Interviewer: What is the target?

Designer: The surface composition regulator of Enterobacteriaceae. The site is mostly helical and mixes hydrophobic and polar side chains. All structures and outcomes here are model predictions, and experiments might show something different.

Interviewer: The target sequence is: MKTQDLQALNNFDFLARSFARMYALGEPVDIGAVTGNMNAEQKAWFRARYEHYRKQAERARVLEVQ

The starting minibinder, 94 residues long, is: NRRLELILEQSEDLDAFLEEQEKSEDPEADRAMIAAFEILKPWFKKLLKRVKKAKKKAKDDSDEKKELKKIKKLIKKILKRIRKVIRKKRKRLQ

Each mutant is compared with the template, the best design so far. Do glutamate 28 to serine and alanine 29 to glycine improve recognition of the target?

Designer: Yes, predicted recognition improves greatly, and this becomes the template. The starting design has no reliable placement; now the binder's loop settles with Ser28 against target Gln4 and Gly29 grazing target Phe12. Smaller residues may let the loop fit, though neither change is tested alone.

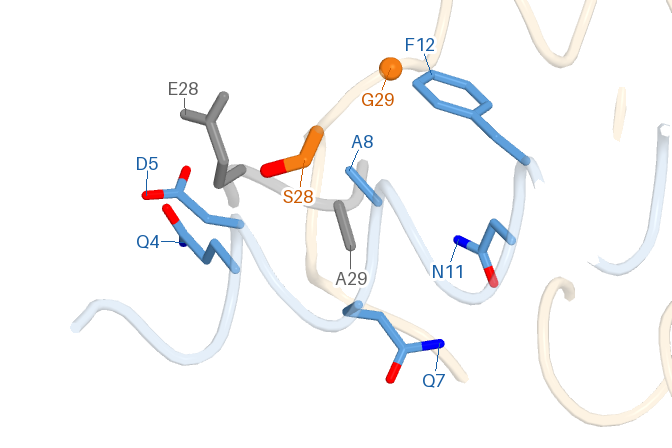
Glutamate 28 to serine and alanine 29 to glycine near target Gln4 and Phe12, with old side chains gray, new ones orange and target residues blue. The close-ups each come from a single predicted structure, whose polar contacts are dashed; the text goes by what most predictions agree on, which may be fewer bonds.

Interviewer: Is the mutant with arginine 3 to isoleucine and glutamine 10 to asparagine worth pursuing?

Designer: No, it is predicted to bind worse. In the first helix, Ile3 loses arginine's hydrogen bond to the backbone of target Leu25 and hardly reaches that residue. Asn10 bonds to target Ser18's side chain instead of its backbone. Shorter reach may matter at either position.

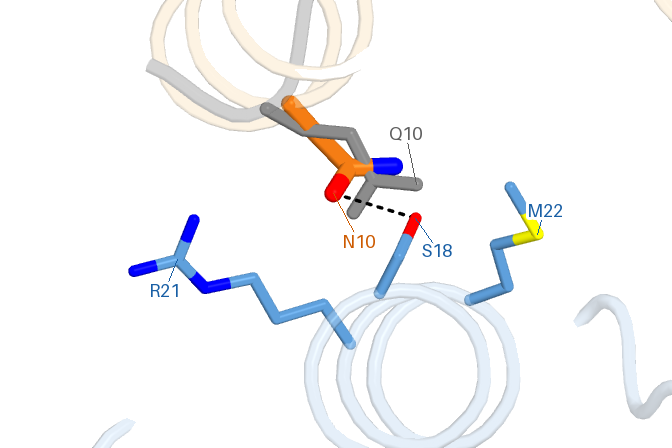
Glutamine 10 to asparagine beside target Ser18, Arg21 and Met22.

Interviewer: Is the interaction likely to be reinforced by aspartate 26 to glutamate and methionine 33 to serine?

Designer: No, it is predicted to be badly undermined, leaving no dependable placement. The template's loop residue Asp26 meets target Gln4, while Met33, in the second helix, lies against target Asn11 and Leu15. Serine probably cannot fill that space.

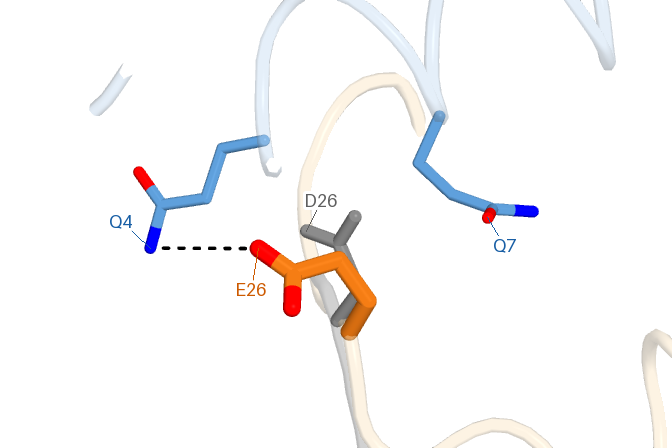
Aspartate 26 to glutamate near target Gln4 and Gln7.

Interviewer: True or false: isoleucine 7 to valine with phenylalanine 17 to leucine strengthens binding.

Designer: False; predicted binding gets much weaker and the placement becomes uncertain. In the template, Ile7 meets target Leu25 and Phe17 covers target Asn11 and Phe14. Both replacements offer less hydrophobic surface, which may explain it.

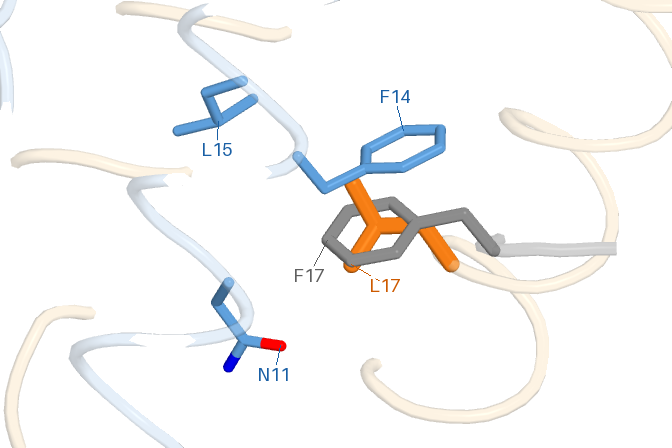
Phenylalanine 17 to leucine beside target Asn11, Phe14 and Leu15.

Interviewer: Do glutamate 9 to aspartate and leucine 40 to aspartate reduce binding?

Designer: Yes, sharply in the prediction, with no convincing complex. Binder Glu9 only skims target Arg21, but Leu40 nestles against target Phe19 and Met22. Burying a charge there is the likelier cost.

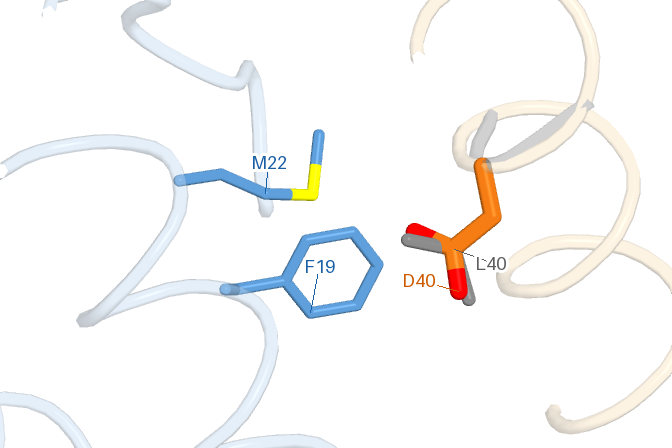
Leucine 40 to aspartate, laid onto the template's pose, by target Phe19 and Met22.

Interviewer: Do arginine 2 to lysine and arginine 31 to lysine improve recognition?

Designer: No, predicted recognition worsens. Lys31 keeps arginine's contact with target Asn37, but Lys2 almost lets go of target Glu64. Both retain the charge, so arginine's longer reach may count at position 2.

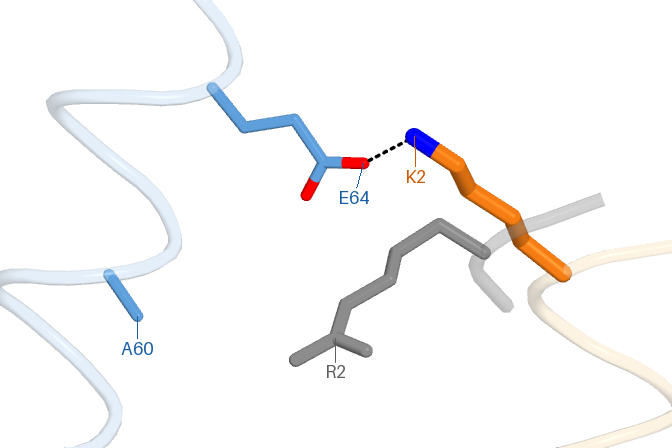
Arginine 2 to lysine near target Ala60 and Glu64.

Interviewer: Are aspartate 13 to phenylalanine and phenylalanine 17 to methionine worth pursuing?

Designer: No, modelled binding is far worse, and the binder finds no settled position. The changes remove Asp13's salt bridges to target Arg17 and Arg21, along with the ring lying against target Phe14. Either loss could be responsible.

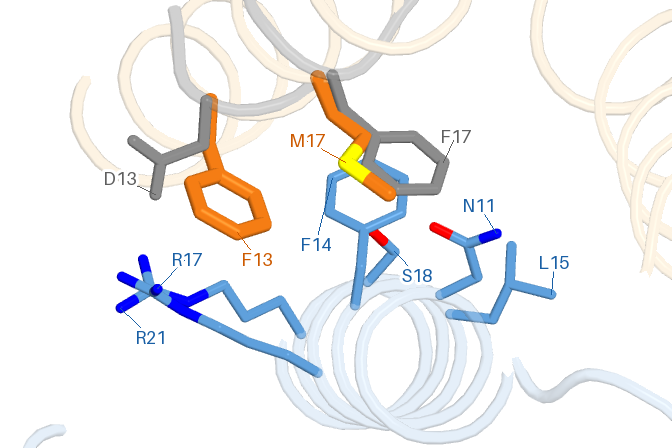
Aspartate 13 to phenylalanine and phenylalanine 17 to methionine near target Phe14, Arg17 and Arg21.

Interviewer: Would serine 28 to proline and arginine 50 to lysine reinforce the interaction?

Designer: No, the prediction has it undermined. Pro28 extends serine's contact with target Gln4 to Gln7 and Ala8, and Lys50 preserves the salt bridge to target Glu27. These contacts don't explain the decline, though proline may constrain the loop.

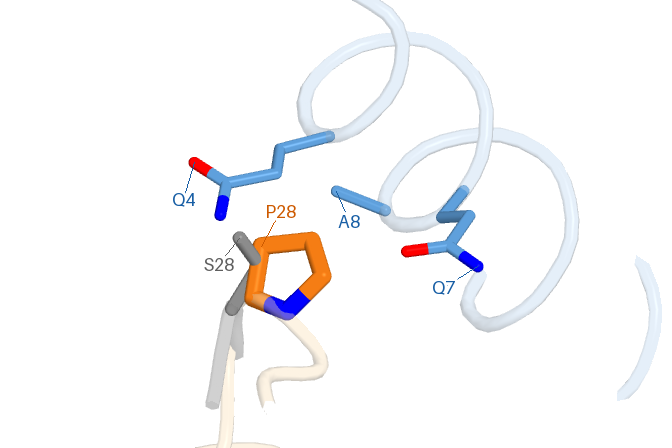
Serine 28 to proline beside target Gln4, Gln7 and Ala8.

Interviewer: True or false: leucine 14 to phenylalanine with phenylalanine 17 to leucine strengthens binding.

Designer: False; expected binding falls steeply, with no trustworthy placement. In the template, Leu14 brushes target Phe14 and Phe17 rests against it. Moving the ring one helical turn apparently doesn't compensate, and Leu17 again accompanies a large drop.

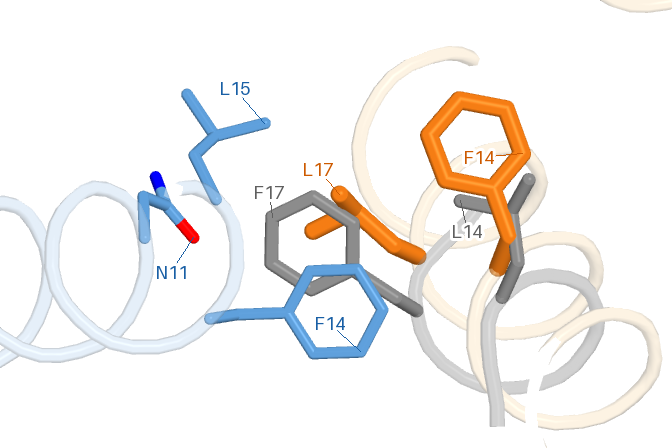
Leucine 14 to phenylalanine and phenylalanine 17 to leucine near target Asn11, Phe14 and Leu15.

Interviewer: Do leucine 14 to methionine and alanine 36 to glycine reduce binding?

Designer: No, they greatly increase predicted binding, and both join the template. Flexible Met14 makes full contact with target Phe14, which leucine only brushed. Gly36 touches target Leu15, Phe19 and Val34 more lightly than alanine did, yet binder Ala35 now reaches Val34. Losing the methyl group may let the helix sit closer, but the credit can't be divided.

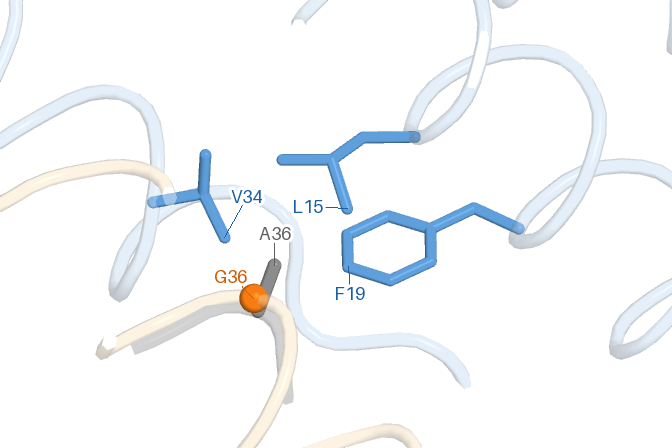
Alanine 36 to glycine facing target Leu15, Phe19 and Val34.

Interviewer: Do arginine 31 to lysine and lysine 88 to methionine improve recognition?

Designer: No; predicted recognition is about the same, so the template stays. Lys31 still meets target Asn37, and position 88, in the third helix, has no lasting target contact either way. This points to position 2 in the earlier double-lysine mutant.

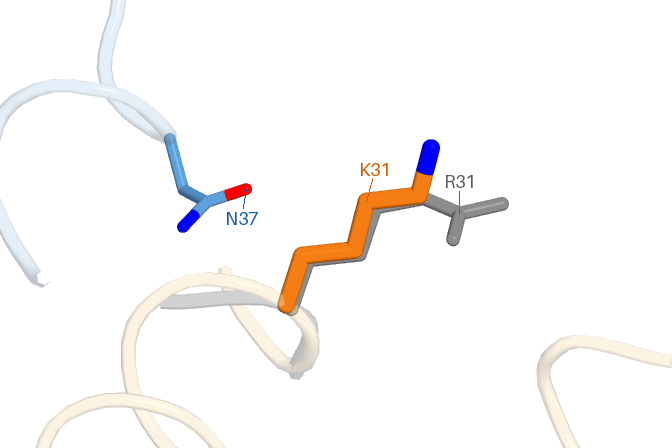
Arginine 31 to lysine beside target Asn37.

Interviewer: Are isoleucine 7 to glutamine and serine 24 to aspartate worth pursuing?

Designer: No, computed binding is worse. Position 7 still just grazes target Leu25, and loop position 24 skims target Gln7, now Asn11 too. Elsewhere, binder Gln10, Asp26 and Leu40 lose contacts, so the effect may be indirect.

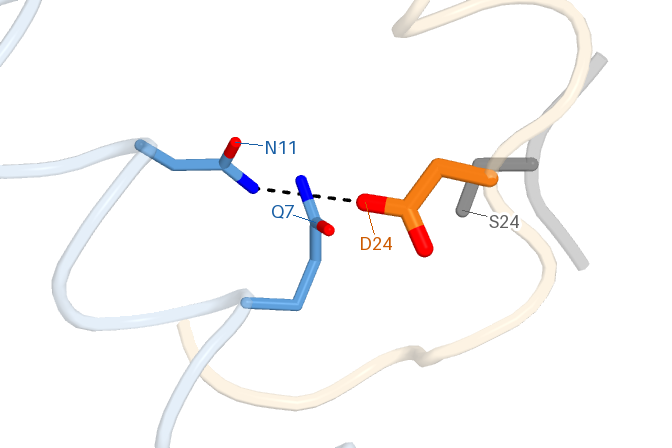
Serine 24 to aspartate near target Gln7 and Asn11.

Interviewer: Are aspartate 13 to glycine and alanine 32 to arginine likely to reinforce the interaction?

Designer: No, the modelled interaction is severely undermined and its geometry becomes unreliable. Glycine gives up the salt bridge to target Arg21 and can loosen a helix. Ala32 tucks among target Phe12, Asn37 and Met38, where arginine is probably too bulky.

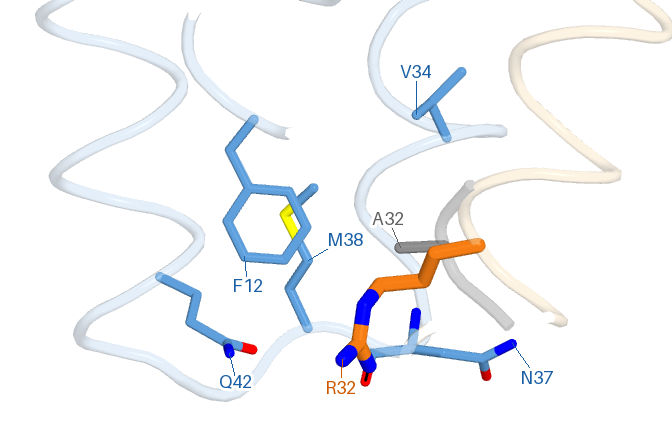
Alanine 32 to arginine among target Phe12, Asn37 and Met38.

Interviewer: True or false: phenylalanine 17 to leucine with isoleucine 39 to glutamate strengthens binding.

Designer: False; predicted binding is far weaker. Leu17 keeps target Phe14 but loses Asn11. Glu39 leaves isoleucine's partners, target Phe19 and Met22, for Val29 and Ala33, plausibly because a charge suits that oily patch poorly.

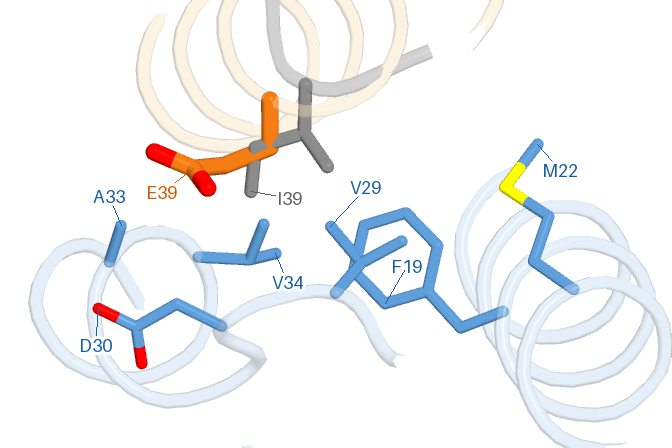
Isoleucine 39 to glutamate near target Phe19, Met22, Val29 and Ala33.

Interviewer: Do leucine 6 to isoleucine and alanine 32 to lysine reduce binding?

Designer: Yes, predicted binding drops heavily. Ile6 keeps target Leu25 and adds Arg21. Lys32 keeps alanine's partners and even hydrogen-bonds to target Asn37's backbone, but binder Asp26 and Arg31 lose their contacts. The long side chain may displace its neighbors.

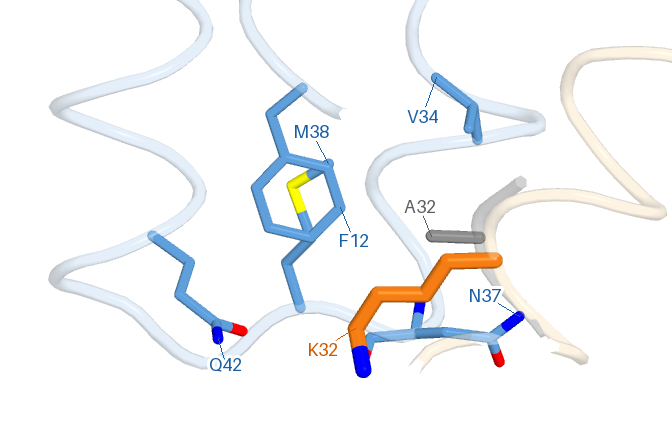
Alanine 32 to lysine among target Phe12, Asn37 and Met38.

Interviewer: Do leucine 6 to valine and arginine 31 to lysine improve recognition?

Designer: No; modelled recognition is essentially unaffected. Val6 keeps target Leu25 and adds Arg21, as isoleucine did, while Lys31 holds target Asn37. That tolerance makes Lys32 the likelier problem in the previous mutant.

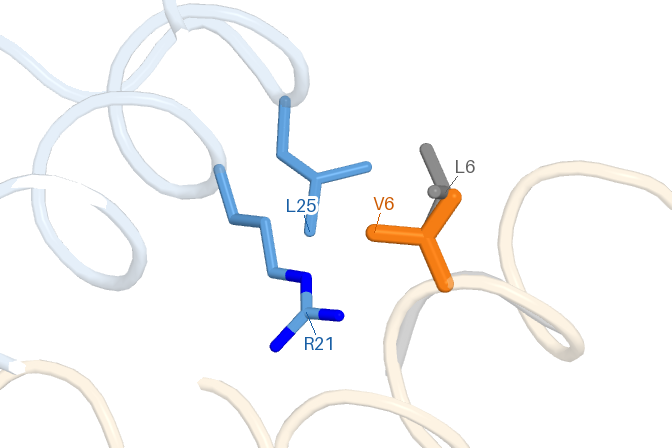
Leucine 6 to valine beside target Arg21 and Leu25.

Interviewer: Are phenylalanine 17 to isoleucine and methionine 33 to leucine worth pursuing?

Designer: Not for binding; the prediction is about unchanged. Ile17 retains target Asn11 and Phe14, and Leu33 retains target Asn11 and Leu15 while losing Phe12. So position 17 needn't be aromatic here. Shape may distinguish isoleucine from leucine, though the accompanying changes differ.

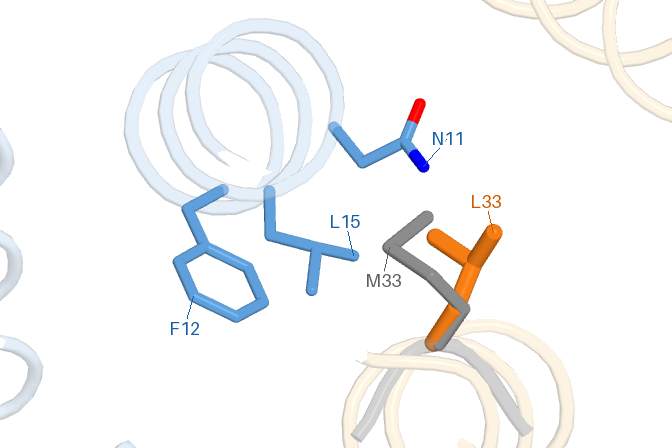
Methionine 33 to leucine near target Asn11, Phe12 and Leu15.

Interviewer: Would arginine 2 to histidine and lysine 46 to asparagine reinforce the interaction?

Designer: No, it is expected to weaken. His2 still touches target Glu64 but loses the salt bridge, and Asn46 gives up lysine's bridge to target Glu27. Long, positive side chains seem to suit these acidic partners better.

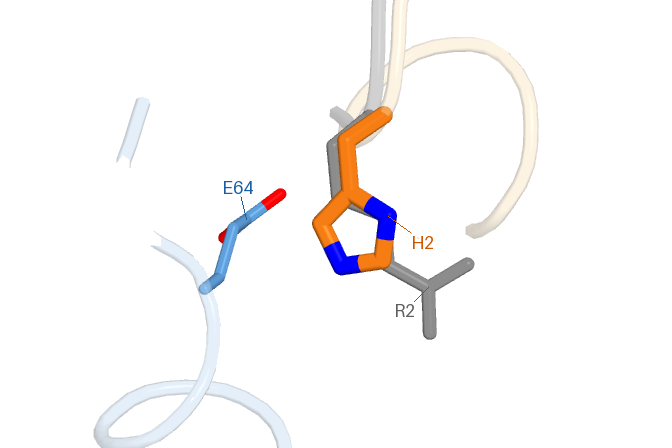
Arginine 2 to histidine beside target Glu64.

Interviewer: True or false: arginine 3 to phenylalanine with isoleucine 39 to tyrosine strengthens binding.

Designer: False; predicted binding is essentially unchanged. Phe3 leans on target Leu25 as arginine did. Tyr39 keeps target Phe19 and Met22, reaches Ala33 and hydrogen-bonds to Asp30's backbone. There seems to be room for a ring, but the added contacts bring no clear gain.

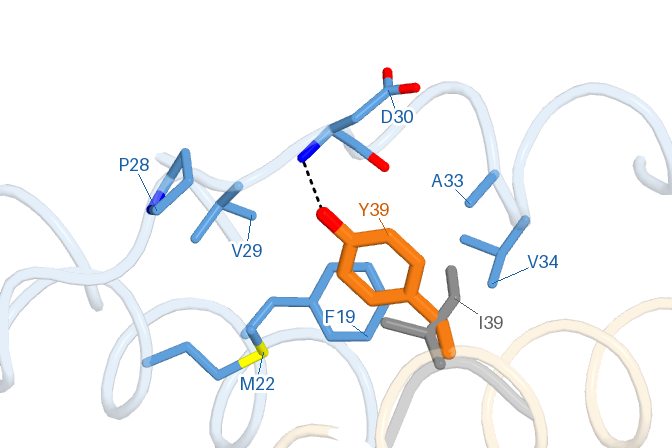
Isoleucine 39 to tyrosine near target Phe19, Met22, Asp30 and Ala33.

Interviewer: Which design is best overall?

Designer: The template carrying Met14, Ser28, Gly29 and Gly36. It is predicted to bind far better than the start, with a confidently modelled interface.

Its sequence is: NRRLELILEQSEDMDAFLEEQEKSEDPSGDRAMIAGFEILKPWFKKLLKRVKKAKKKAKDDSDEKKELKKIKKLIKKILKRIRKVIRKKRKRLQ

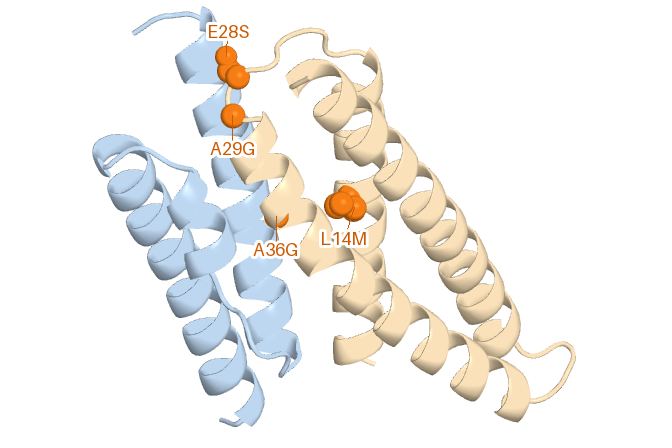
The final complex, with the target pale blue, the binder pale orange and side chains that differ from the start as orange spheres.

Interviewer: What does this target want from a binder?

Designer: Because the changes come in pairs, single-position preferences are inferences. The predictions favor a hydrophobic center: binder Met14 and Phe17 against target Phe14, methionine or leucine at 33 against target Leu15, and Ile39 and Leu40 against target Phe19 and Met22, with Trp43 alongside. Isoleucine at 17 and tyrosine at 39 appear tolerated.

They also favor small residues at binder positions 28, 29, 32 and 36. Around that center, binder Gln10 hydrogen-bonds to target Ser18 and Arg21, while Asp13, Arg2 and Lys46 complement the charges of target Arg21, Glu64 and Glu27, respectively.

The predictions argue against acids at 39 or 40, long basic residues at 32, leucine or methionine at 17, and giving up those salt bridges.